# Shaping a nanobody against a Peptidase S74 domain-containing protein

The target is a Peptidase S74 domain-containing protein from Rhodobacterales, possibly just one domain of it, and the binder is a 119-residue nanobody. All structures and effects here come from a prediction model, and real binding may differ.

Target sequence: MASTIKMRRSAVPGKVPTTSQLELGELAVNTHDGKMFFKRNVSGTETIVDATPPPLSSQDVFNRVKGLDGAGSGLDADLLDGKQGADFAQLSGATFSGVVTAPNFVSSSDVRLKSDIAEITDALEKVKRLTGATFLMNDRAGRQMGLIAQDVEAVAPEAVFEVDDLLRVAYGSLVGLLVEAIKELSSEFEKFKEDAR

Starting nanobody: QVQLVESGGGLVQAGGSLRLSCAASGYISDIIMIGWYRQAPGKERELVAGIIVDIDAIYYADSVKGRFTISRDNAKNTVYLQMNSLKPEDTAVYYCAAKLLSDLSRIYWGQGTQVTVSS

This is the structural model for those sequences.
Amino acid sequence: MASTIKMRRSAVPGKVPTTSQLELGELAVNTHDGKMFFKRNVSGTETIVDATPPPLSSQDVFNRVKGLDGAGSGLDADLLDGKQGADFAQLSGATFSGVVTAPNFVSSSDVRLKSDIAEITDALEKVKRLTGATFLMNDRAGRQMGLIAQDVEAVAPEAVFEVDDLLRVAYGSLVGLLVEAIKELSSEFEKFKEDAR
Amino acid sequence: QVQLVESGGGLVQAGGSLRLSCAASGYISDIIMIGWYRQAPGKERELVAGIIVDIDAIYYADSVKGRFTISRDNAKNTVYLQMNSLKPEDTAVYYCAAKLLSDLSRIYWGQGTQVTVSS
């Protein structure tokens, strides 16, 4: 058997039914305002409830998503400006395929950060086993200047690192070797000038 | 080991010139410093002129600056001392000397060549 339900309605702007106008389980609709109402009874107290779902603006949706965003929320971006997270350098370290330029590069060197400090010995001999060279790099245009990493490893392994099966030179670390080599050369020349026997 | 052989000494009048030669042989690639000492009678040996080989840094004693010139001929492994405007106080035995990287505690000496400057 089919049954027909007739809703109480009004087309008057702003009109809301009263509790005397609406039975429990009866729906009322304002056809002008696009709202619907029912009568609620809680412990003998009757009220009229506006059951119209509130609209969500784009701002409301954004605010709800933003309110849950954060570390551990499970909300995650796939891309940032069209790039994956792995395309960005992390503060824990990165390998760059291109030239990095800056006004300066400053390294940690405070003595309180170091232990087992030893002077470099035989520095003049070690430097003389190095060859300053020019060469072409396979991955860029233009002649470059520097050292061969295998030669550096033989005398100063502390300045050589392996990354992806290739040797790399920390050129800044060689300053310590050069300082001691210059001091040795200077000392030996002063001895040469002073030794009369 | 290296061997150093001096030549070119002799007797010369004050104001004259001599050129000393030092021929180096043996393990000469190990030489880092080479030069000329002199020892006058009753005096200590003194460095007159010297070269740091790889950078061609040159030293002269104050008593010979502007009068003496040290030079090298790498093809002949020879070091020269051109001595101009000679004075009687330049009279000495002149020794070639070298220091080797493999033994920095030692100077290798030639046998010396006499230079006598008469007044």

Numbering is sequential along each chain, with no antibody scheme applied.

The starting design sits against two helical stretches of the target and its C-terminal tail. The binder's Met33, Tyr37, Leu47, Ala97, Lys99 and Ile107 surround target Phe192, while Met33, Ile52 and Tyr59 meet target Phe189. Binder Asp54 and Lys99 form salt bridges with target Lys128 and Glu188, respectively. Each mutant is built on and compared with the incumbent, the best design up to that point.

## Mutant 1: L101I

L101I, in CDR3, is predicted to be beneficial. Isoleucine rests against target Leu124, Glu125 and Lys128 just as leucine does, while binder Tyr37 loses its packing with target Asp195. The contacts do not explain the gain, though the β-branched shape may fit this helix better. This mutant becomes the incumbent.

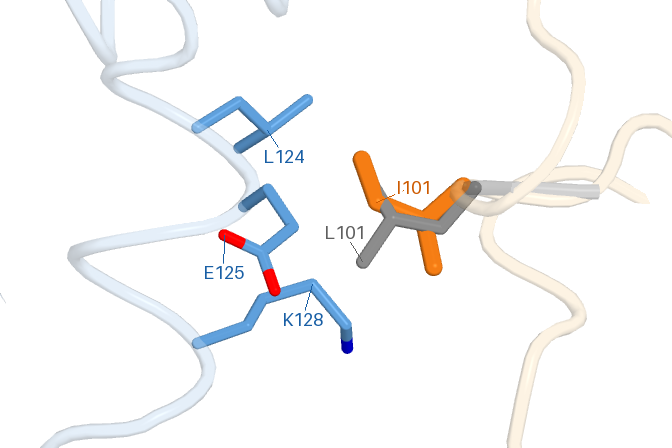
L101I beside target Leu124, Glu125 and Lys128, with the old side chain gray, the new one orange and target residues blue. These views use one predicted model apiece and draw its polar contacts as dashes; the text follows the consensus of the predictions, so the two can differ.

## Mutant 2: I28T, I55V, I58T, I101K

Together, I28T, I55V, I58T and I101K are expected to reduce affinity sharply, and the nanobody can no longer be placed reliably. Of the replaced binder residues, Ile28 and Ile58 have no consistent target contact, and Ile55 only grazes target Leu185. Suspicion falls on Lys101, which would bring positive charge near target Leu124 and Lys128, but its effect is not isolated.

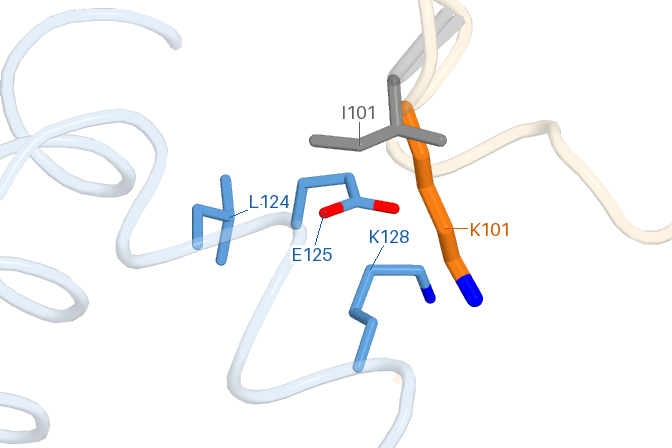
I101K overlaid on the incumbent's pose, near target Leu124, Glu125 and Lys128.

## Mutant 3: G35K

Predicted binding is far weaker with G35K, in CDR1, and no dependable pose emerges. Binder Gly35 lies at the edge of contact with target Phe192. A long, charged side chain probably finds neither room nor a partner beside that ring.

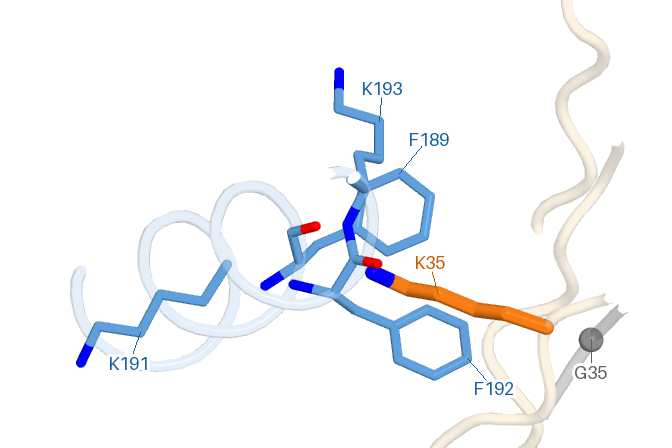
G35K overlaid on the incumbent's pose, among target Phe189, Lys191, Phe192 and Lys193.

## Mutant 4: Y59D, I107K

Y59D in CDR2 with I107K in CDR3 is predicted to strengthen binding. Binder Asp59 keeps the tyrosine's contacts with target Phe189 and Lys193 and adds a salt bridge to that lysine. Binder Lys107 still lies against target Phe192, and now hydrogen-bonds to the backbone of Phe192 and Asp195. An amine suits the carbonyls exposed where a helix ends.

Binder Trp109 also gains contact with target Arg197, including a backbone hydrogen bond, while binder Leu47 leaves target Phe192. Either substitution could account for the gain, and both are carried forward.

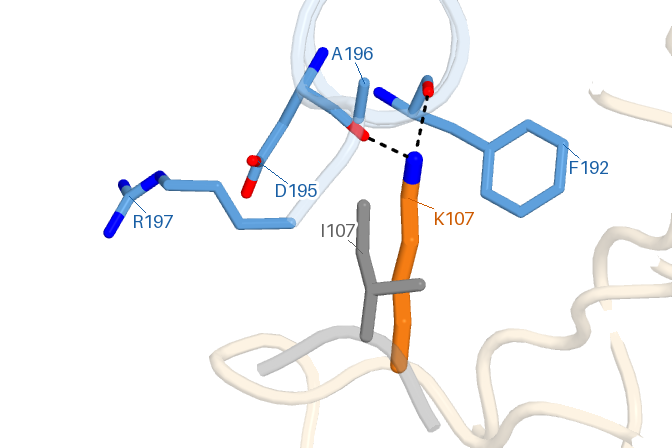
I107K with target Phe192, Asp195, Ala196 and Arg197.

## Mutant 5: G35S

G35S is computed to be unfavorable. Binder Ser35 makes fuller contact with target Phe192 than glycine does, but more contact need not mean a better fit. With lysine also deleterious here, the ring seems to need the space that glycine leaves.

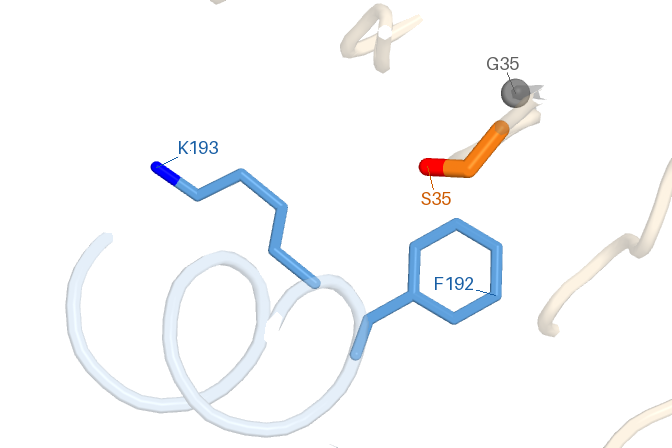
G35S next to target Phe192 and Lys193.

## Mutant 6: M33N, I34L, I51M, I58L

The combination of M33N and I34L in CDR1 with I51M and I58L in CDR2 is expected to enhance affinity. Binder Asn33 retains methionine's contacts with target Phe189 and Phe192 but gives up Glu188, whose backbone now accepts a hydrogen bond from binder Lys99. The shorter side chain may let that lysine settle closer.

Before and after, binder positions 34 and 51 only brush target Phe192 and Phe189, respectively, and 58 has no lasting contact. Credit cannot be divided, and all four substitutions enter the incumbent.

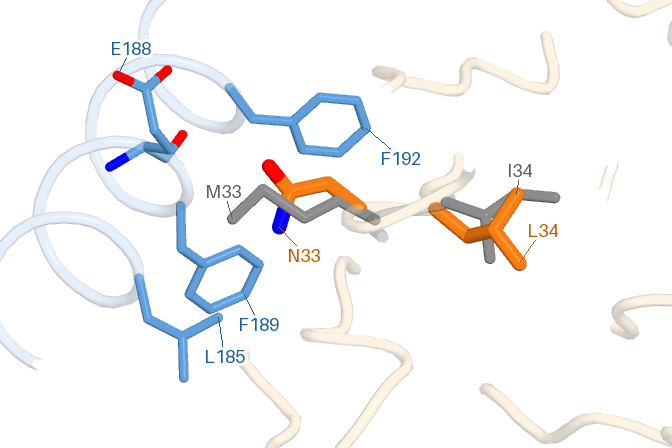
M33N and I34L facing target Leu185, Glu188, Phe189 and Phe192.

## Mutant 7: D59Y

The reversion D59Y is predicted to be strongly deleterious, leaving the binding mode uncertain. Tyrosine cannot reproduce the salt bridge from binder Asp59 to target Lys193. Since the starting design accommodates tyrosine, the interface may have come to depend on this charge pair as other positions changed.

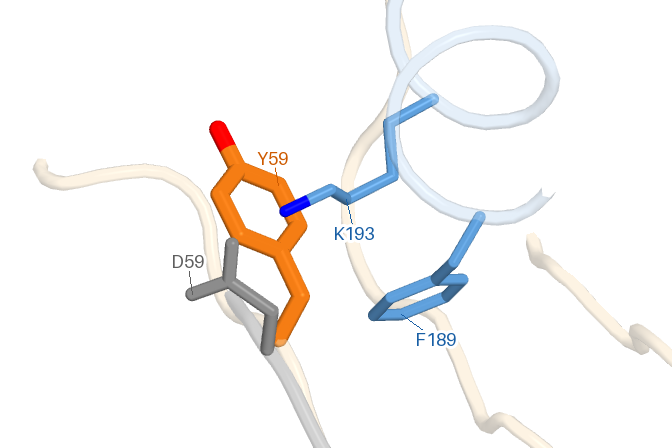
D59Y overlaid on the incumbent's pose, beside target Phe189 and Lys193.

## Mutant 8: A97G, A98S

With A97G and A98S, at the base of CDR3, predicted binding is much weaker and the pose is unresolved. Binder Ala97 touches target Phe192, while Ala98 scarcely reaches it. Losing a methyl group against the ring could matter, as could loosening the loop's base, and the two substitutions cannot be separated.

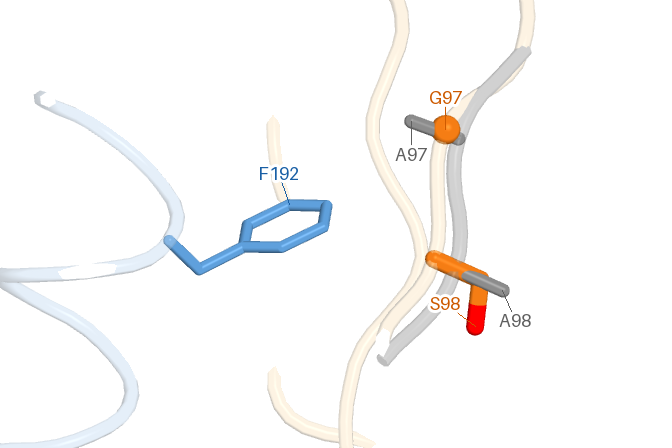
A97G and A98S overlaid on the incumbent's pose, by target Phe192.

## Mutant 9: D54Y

D54Y, in CDR2, is predicted to weaken binding. Binder Tyr54 lies along target Lys128 but gives up the aspartate's salt bridge. Binder Asp30 takes over that pairing and Ser29 adds a backbone hydrogen bond, yet Ile32 loses the lysine, and Lys99 loses its bond to the backbone of target Glu188. The replacement contacts apparently fall short of the originals.

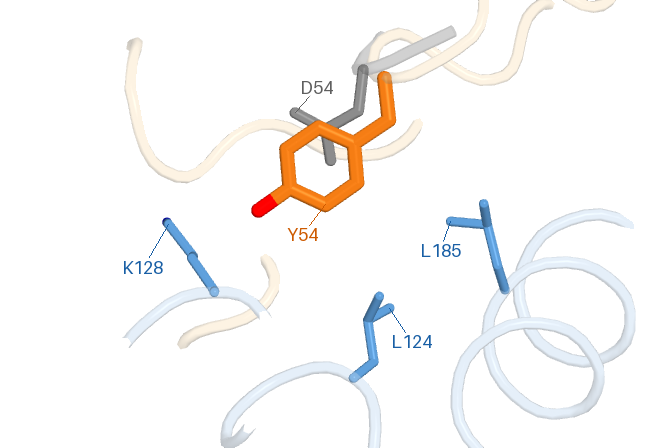
D54Y near target Leu124, Lys128 and Leu185.

## Mutant 10: L34K, A57L, I101L, L104Q

The set L34K, A57L, I101L and L104Q is computed to be unfavorable. Binder Leu57 reaches target Phe189 more fully than alanine, and Leu101 contacts target Lys128 as binder Ile32 releases it. Binder Gln104 stays against target Glu188, and Lys34 remains marginal to target Phe192.

The contacts offer no clear cause. Position 34 usually points into a nanobody's core, where charge is costly, and I101L undoes an earlier predicted gain.

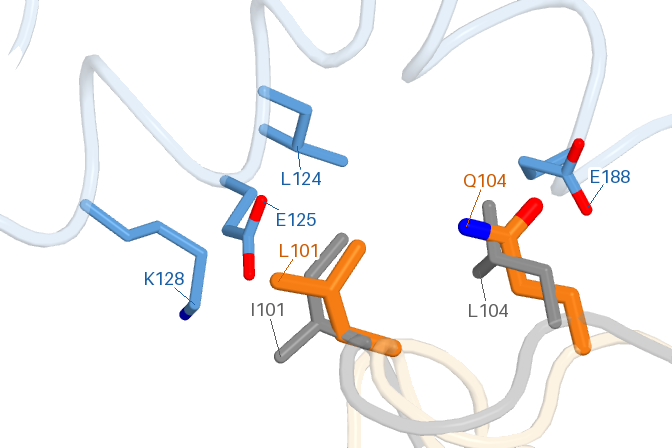
I101L and L104Q with target Leu124, Glu125, Lys128 and Glu188.

## Mutant 11: L34T, G35Y, D59Y, K107S

Combining L34T, G35Y, D59Y and K107S is expected to reduce affinity greatly, and no reliable complex results. Binder Tyr35 would probably crowd target Phe192, Tyr59 forfeits the salt bridge to target Lys193, and Ser107 is likely too short to reach the backbone that lysine bonds to. D59Y alone already brings a large predicted loss, so little can be concluded about the others.

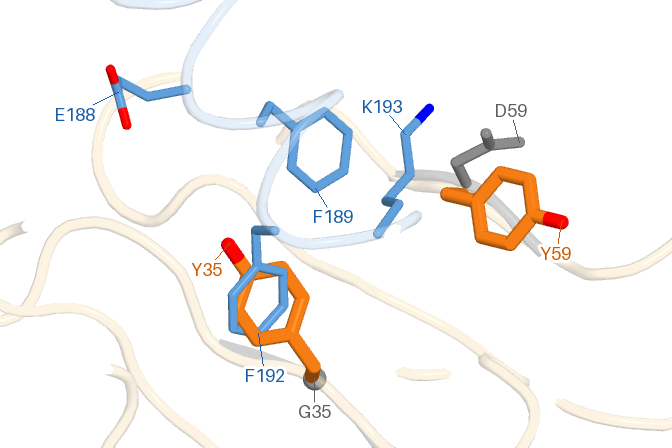
D59Y and G35Y overlaid on the incumbent's pose, with target Glu188, Phe189, Phe192 and Lys193.

## Mutant 12: L104S

Predicted binding is weaker with L104S, in CDR3. Binder Leu104 lies against target Glu188, which serine hardly reaches, although binder Ile32 picks up contact there. Leucine's bulk probably helps by covering the glutamate's nonpolar stem.

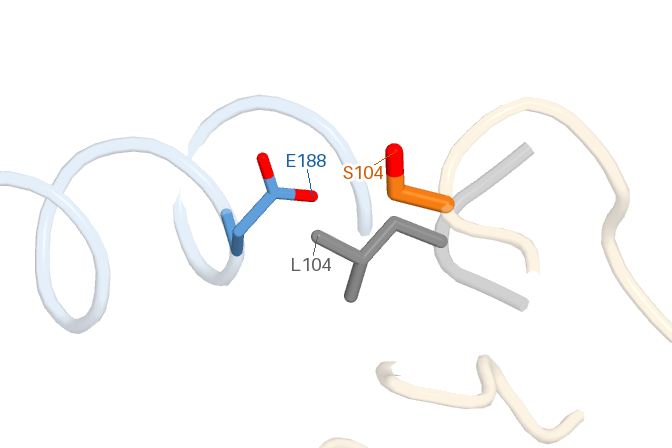
L104S beside target Glu188.

## Mutant 13: K99Q

K99Q, in CDR3, is predicted to be neutral. Binder Gln99 replaces the salt bridge and backbone bond to target Glu188 with a hydrogen bond to the same residue, and it stays against target Phe192. A long hydrogen-bond donor thus seems sufficient, charged or not. The incumbent keeps lysine.

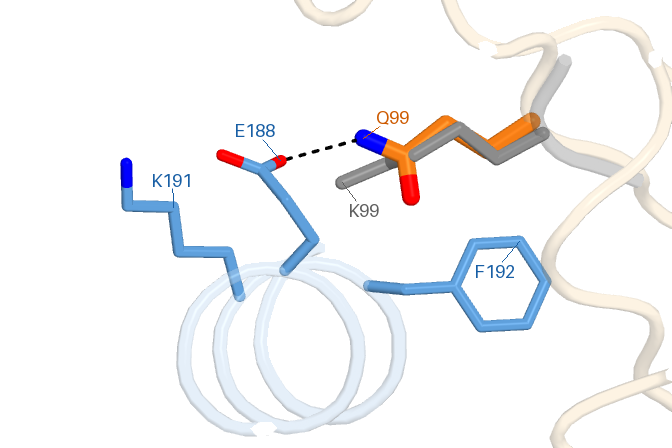
K99Q among target Glu188, Lys191 and Phe192.

## Mutant 14: N33V

N33V is predicted to be deleterious. Binder Val33 meets target Phe189 and Phe192 as asparagine does, but binder Lys99 loses both Phe192 and its bond to the Glu188 backbone. Binder Arg45 also leaves target Ala196, while Ile32 gains target Glu188 and Tyr37 bonds to the backbone of target Asp195. Valine's branching may displace its neighbors, offsetting any benefit of a nonpolar group beside the rings.

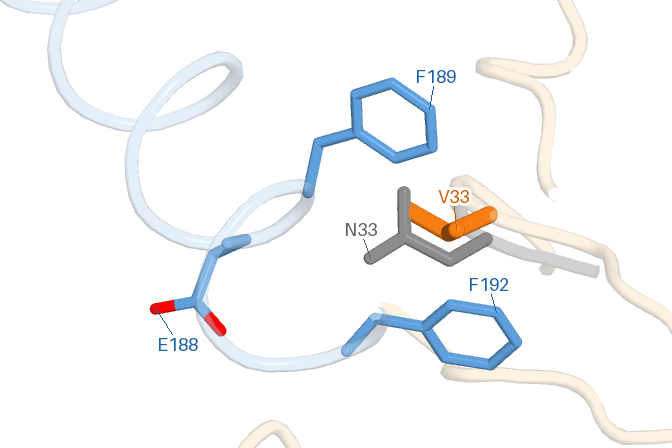
N33V with target Glu188, Phe189 and Phe192.

## Mutant 15: N33R, L34W, D59E, A98G

N33R, L34W, D59E and A98G together are computed to be highly unfavorable, with no trustworthy placement on the target. Binder Arg33 and Trp34 add considerable bulk near target Phe189 and Phe192, and Gly98 may loosen CDR3. Binder Glu59 keeps the charge that pairs with target Lys193 but changes its reach. Crowding is plausible, though no single cause is established.

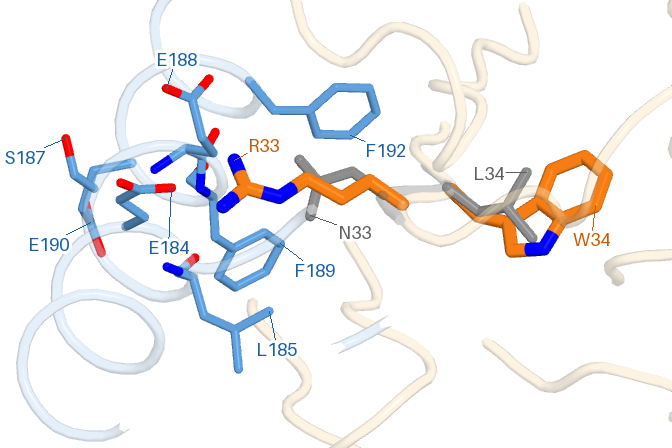
N33R and L34W overlaid on the incumbent's pose, along the target helix bearing Leu185, Glu188, Phe189 and Phe192.

## Mutant 16: A97I, I101F

The pair A97I and I101F is predicted to weaken binding substantially. Binder Ile97 still touches target Phe192, but binder Tyr37 loses its packing with that ring and bonds to the backbone of target Lys193. Binder Phe101 keeps target Leu124 and trades Glu125 for Lys128. Binder Ile32 shifts from target Lys128 to Leu185, and Arg45 loses target Ala196. Either enlarged side chain could be pushing the interface out of register.

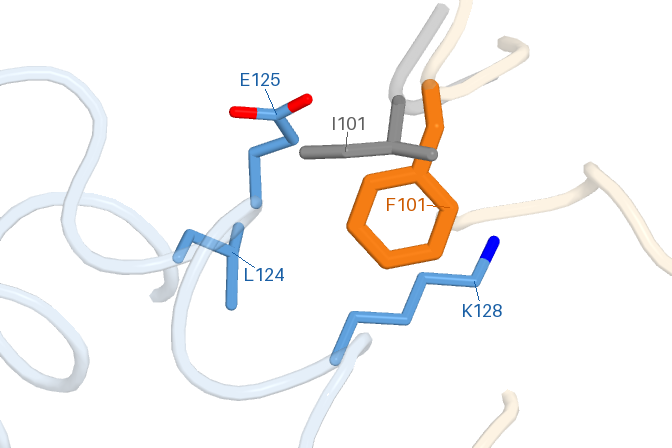
I101F against target Leu124, Glu125 and Lys128.

## Mutant 17: S29D, G50H

S29D in CDR1 with G50H in CDR2 is expected to reduce affinity markedly, and the nanobody's position becomes uncertain. Binder Ser29 has no regular target contact, whereas Gly50 skims target Phe189. A histidine ring crowding that phenylalanine is the likelier explanation, although it is not tested alone.

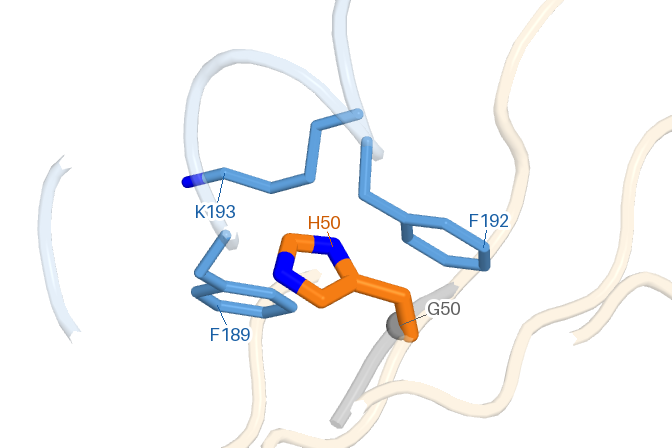
G50H overlaid on the incumbent's pose, near target Phe189, Phe192 and Lys193.

## The resulting design

The best design overall is mutant 6, which differs from the start by M33N, I34L, I51M, I58L, Y59D, L101I and I107K. Its predicted binding is far stronger than the starting design's, with moderate confidence in the modelled interface.

Final nanobody: QVQLVESGGGLVQAGGSLRLSCAASGYISDIINLGWYRQAPGKERELVAGMIVDIDALDYADSVKGRFTISRDNAKNTVYLQMNSLKPEDTAVYYCAAKLISDLSRKYWGQGTQVTVSS

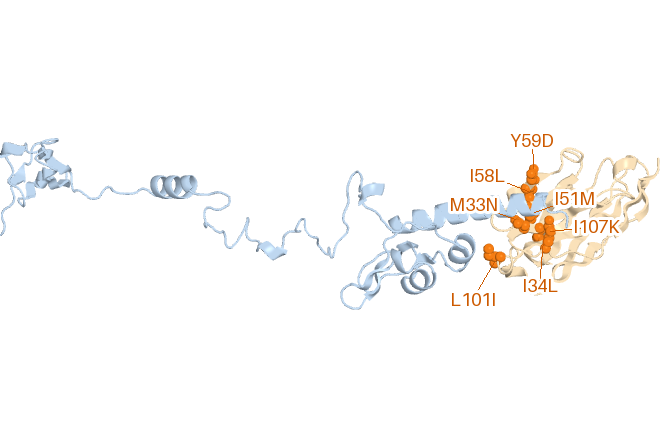
The whole final complex, with the target pale blue, the binder pale orange and side chains that differ from the start as orange spheres.

## What this target wants from a binder

The predictions favor a close, uncrowded fit around target Phe189 and Phe192. In the binder, glycine at 35 leaves room, asparagine at 33 is preferred to valine, and Tyr37, Ile52 and Ala97 supply nonpolar contact. Keeping Gly50 and Ala97 also looks prudent, though both are changed only alongside other positions.

Around these rings, the predictions favor matched polar partners: binder Asp59 for target Lys193, Asp54 for target Lys128, and lysine or glutamine at 99 for target Glu188. Binder Lys107 suits the backbone at the helix's end, although its own contribution is not isolated. Medium-sized aliphatic side chains complete the interface, with binder Ile101 against target Leu124 and Glu125, and Leu104 against target Glu188.

The predictions argue against adding bulk near the two phenylalanines, replacing binder Asp54 or Asp59 with tyrosine, and shrinking binder Leu104 to serine.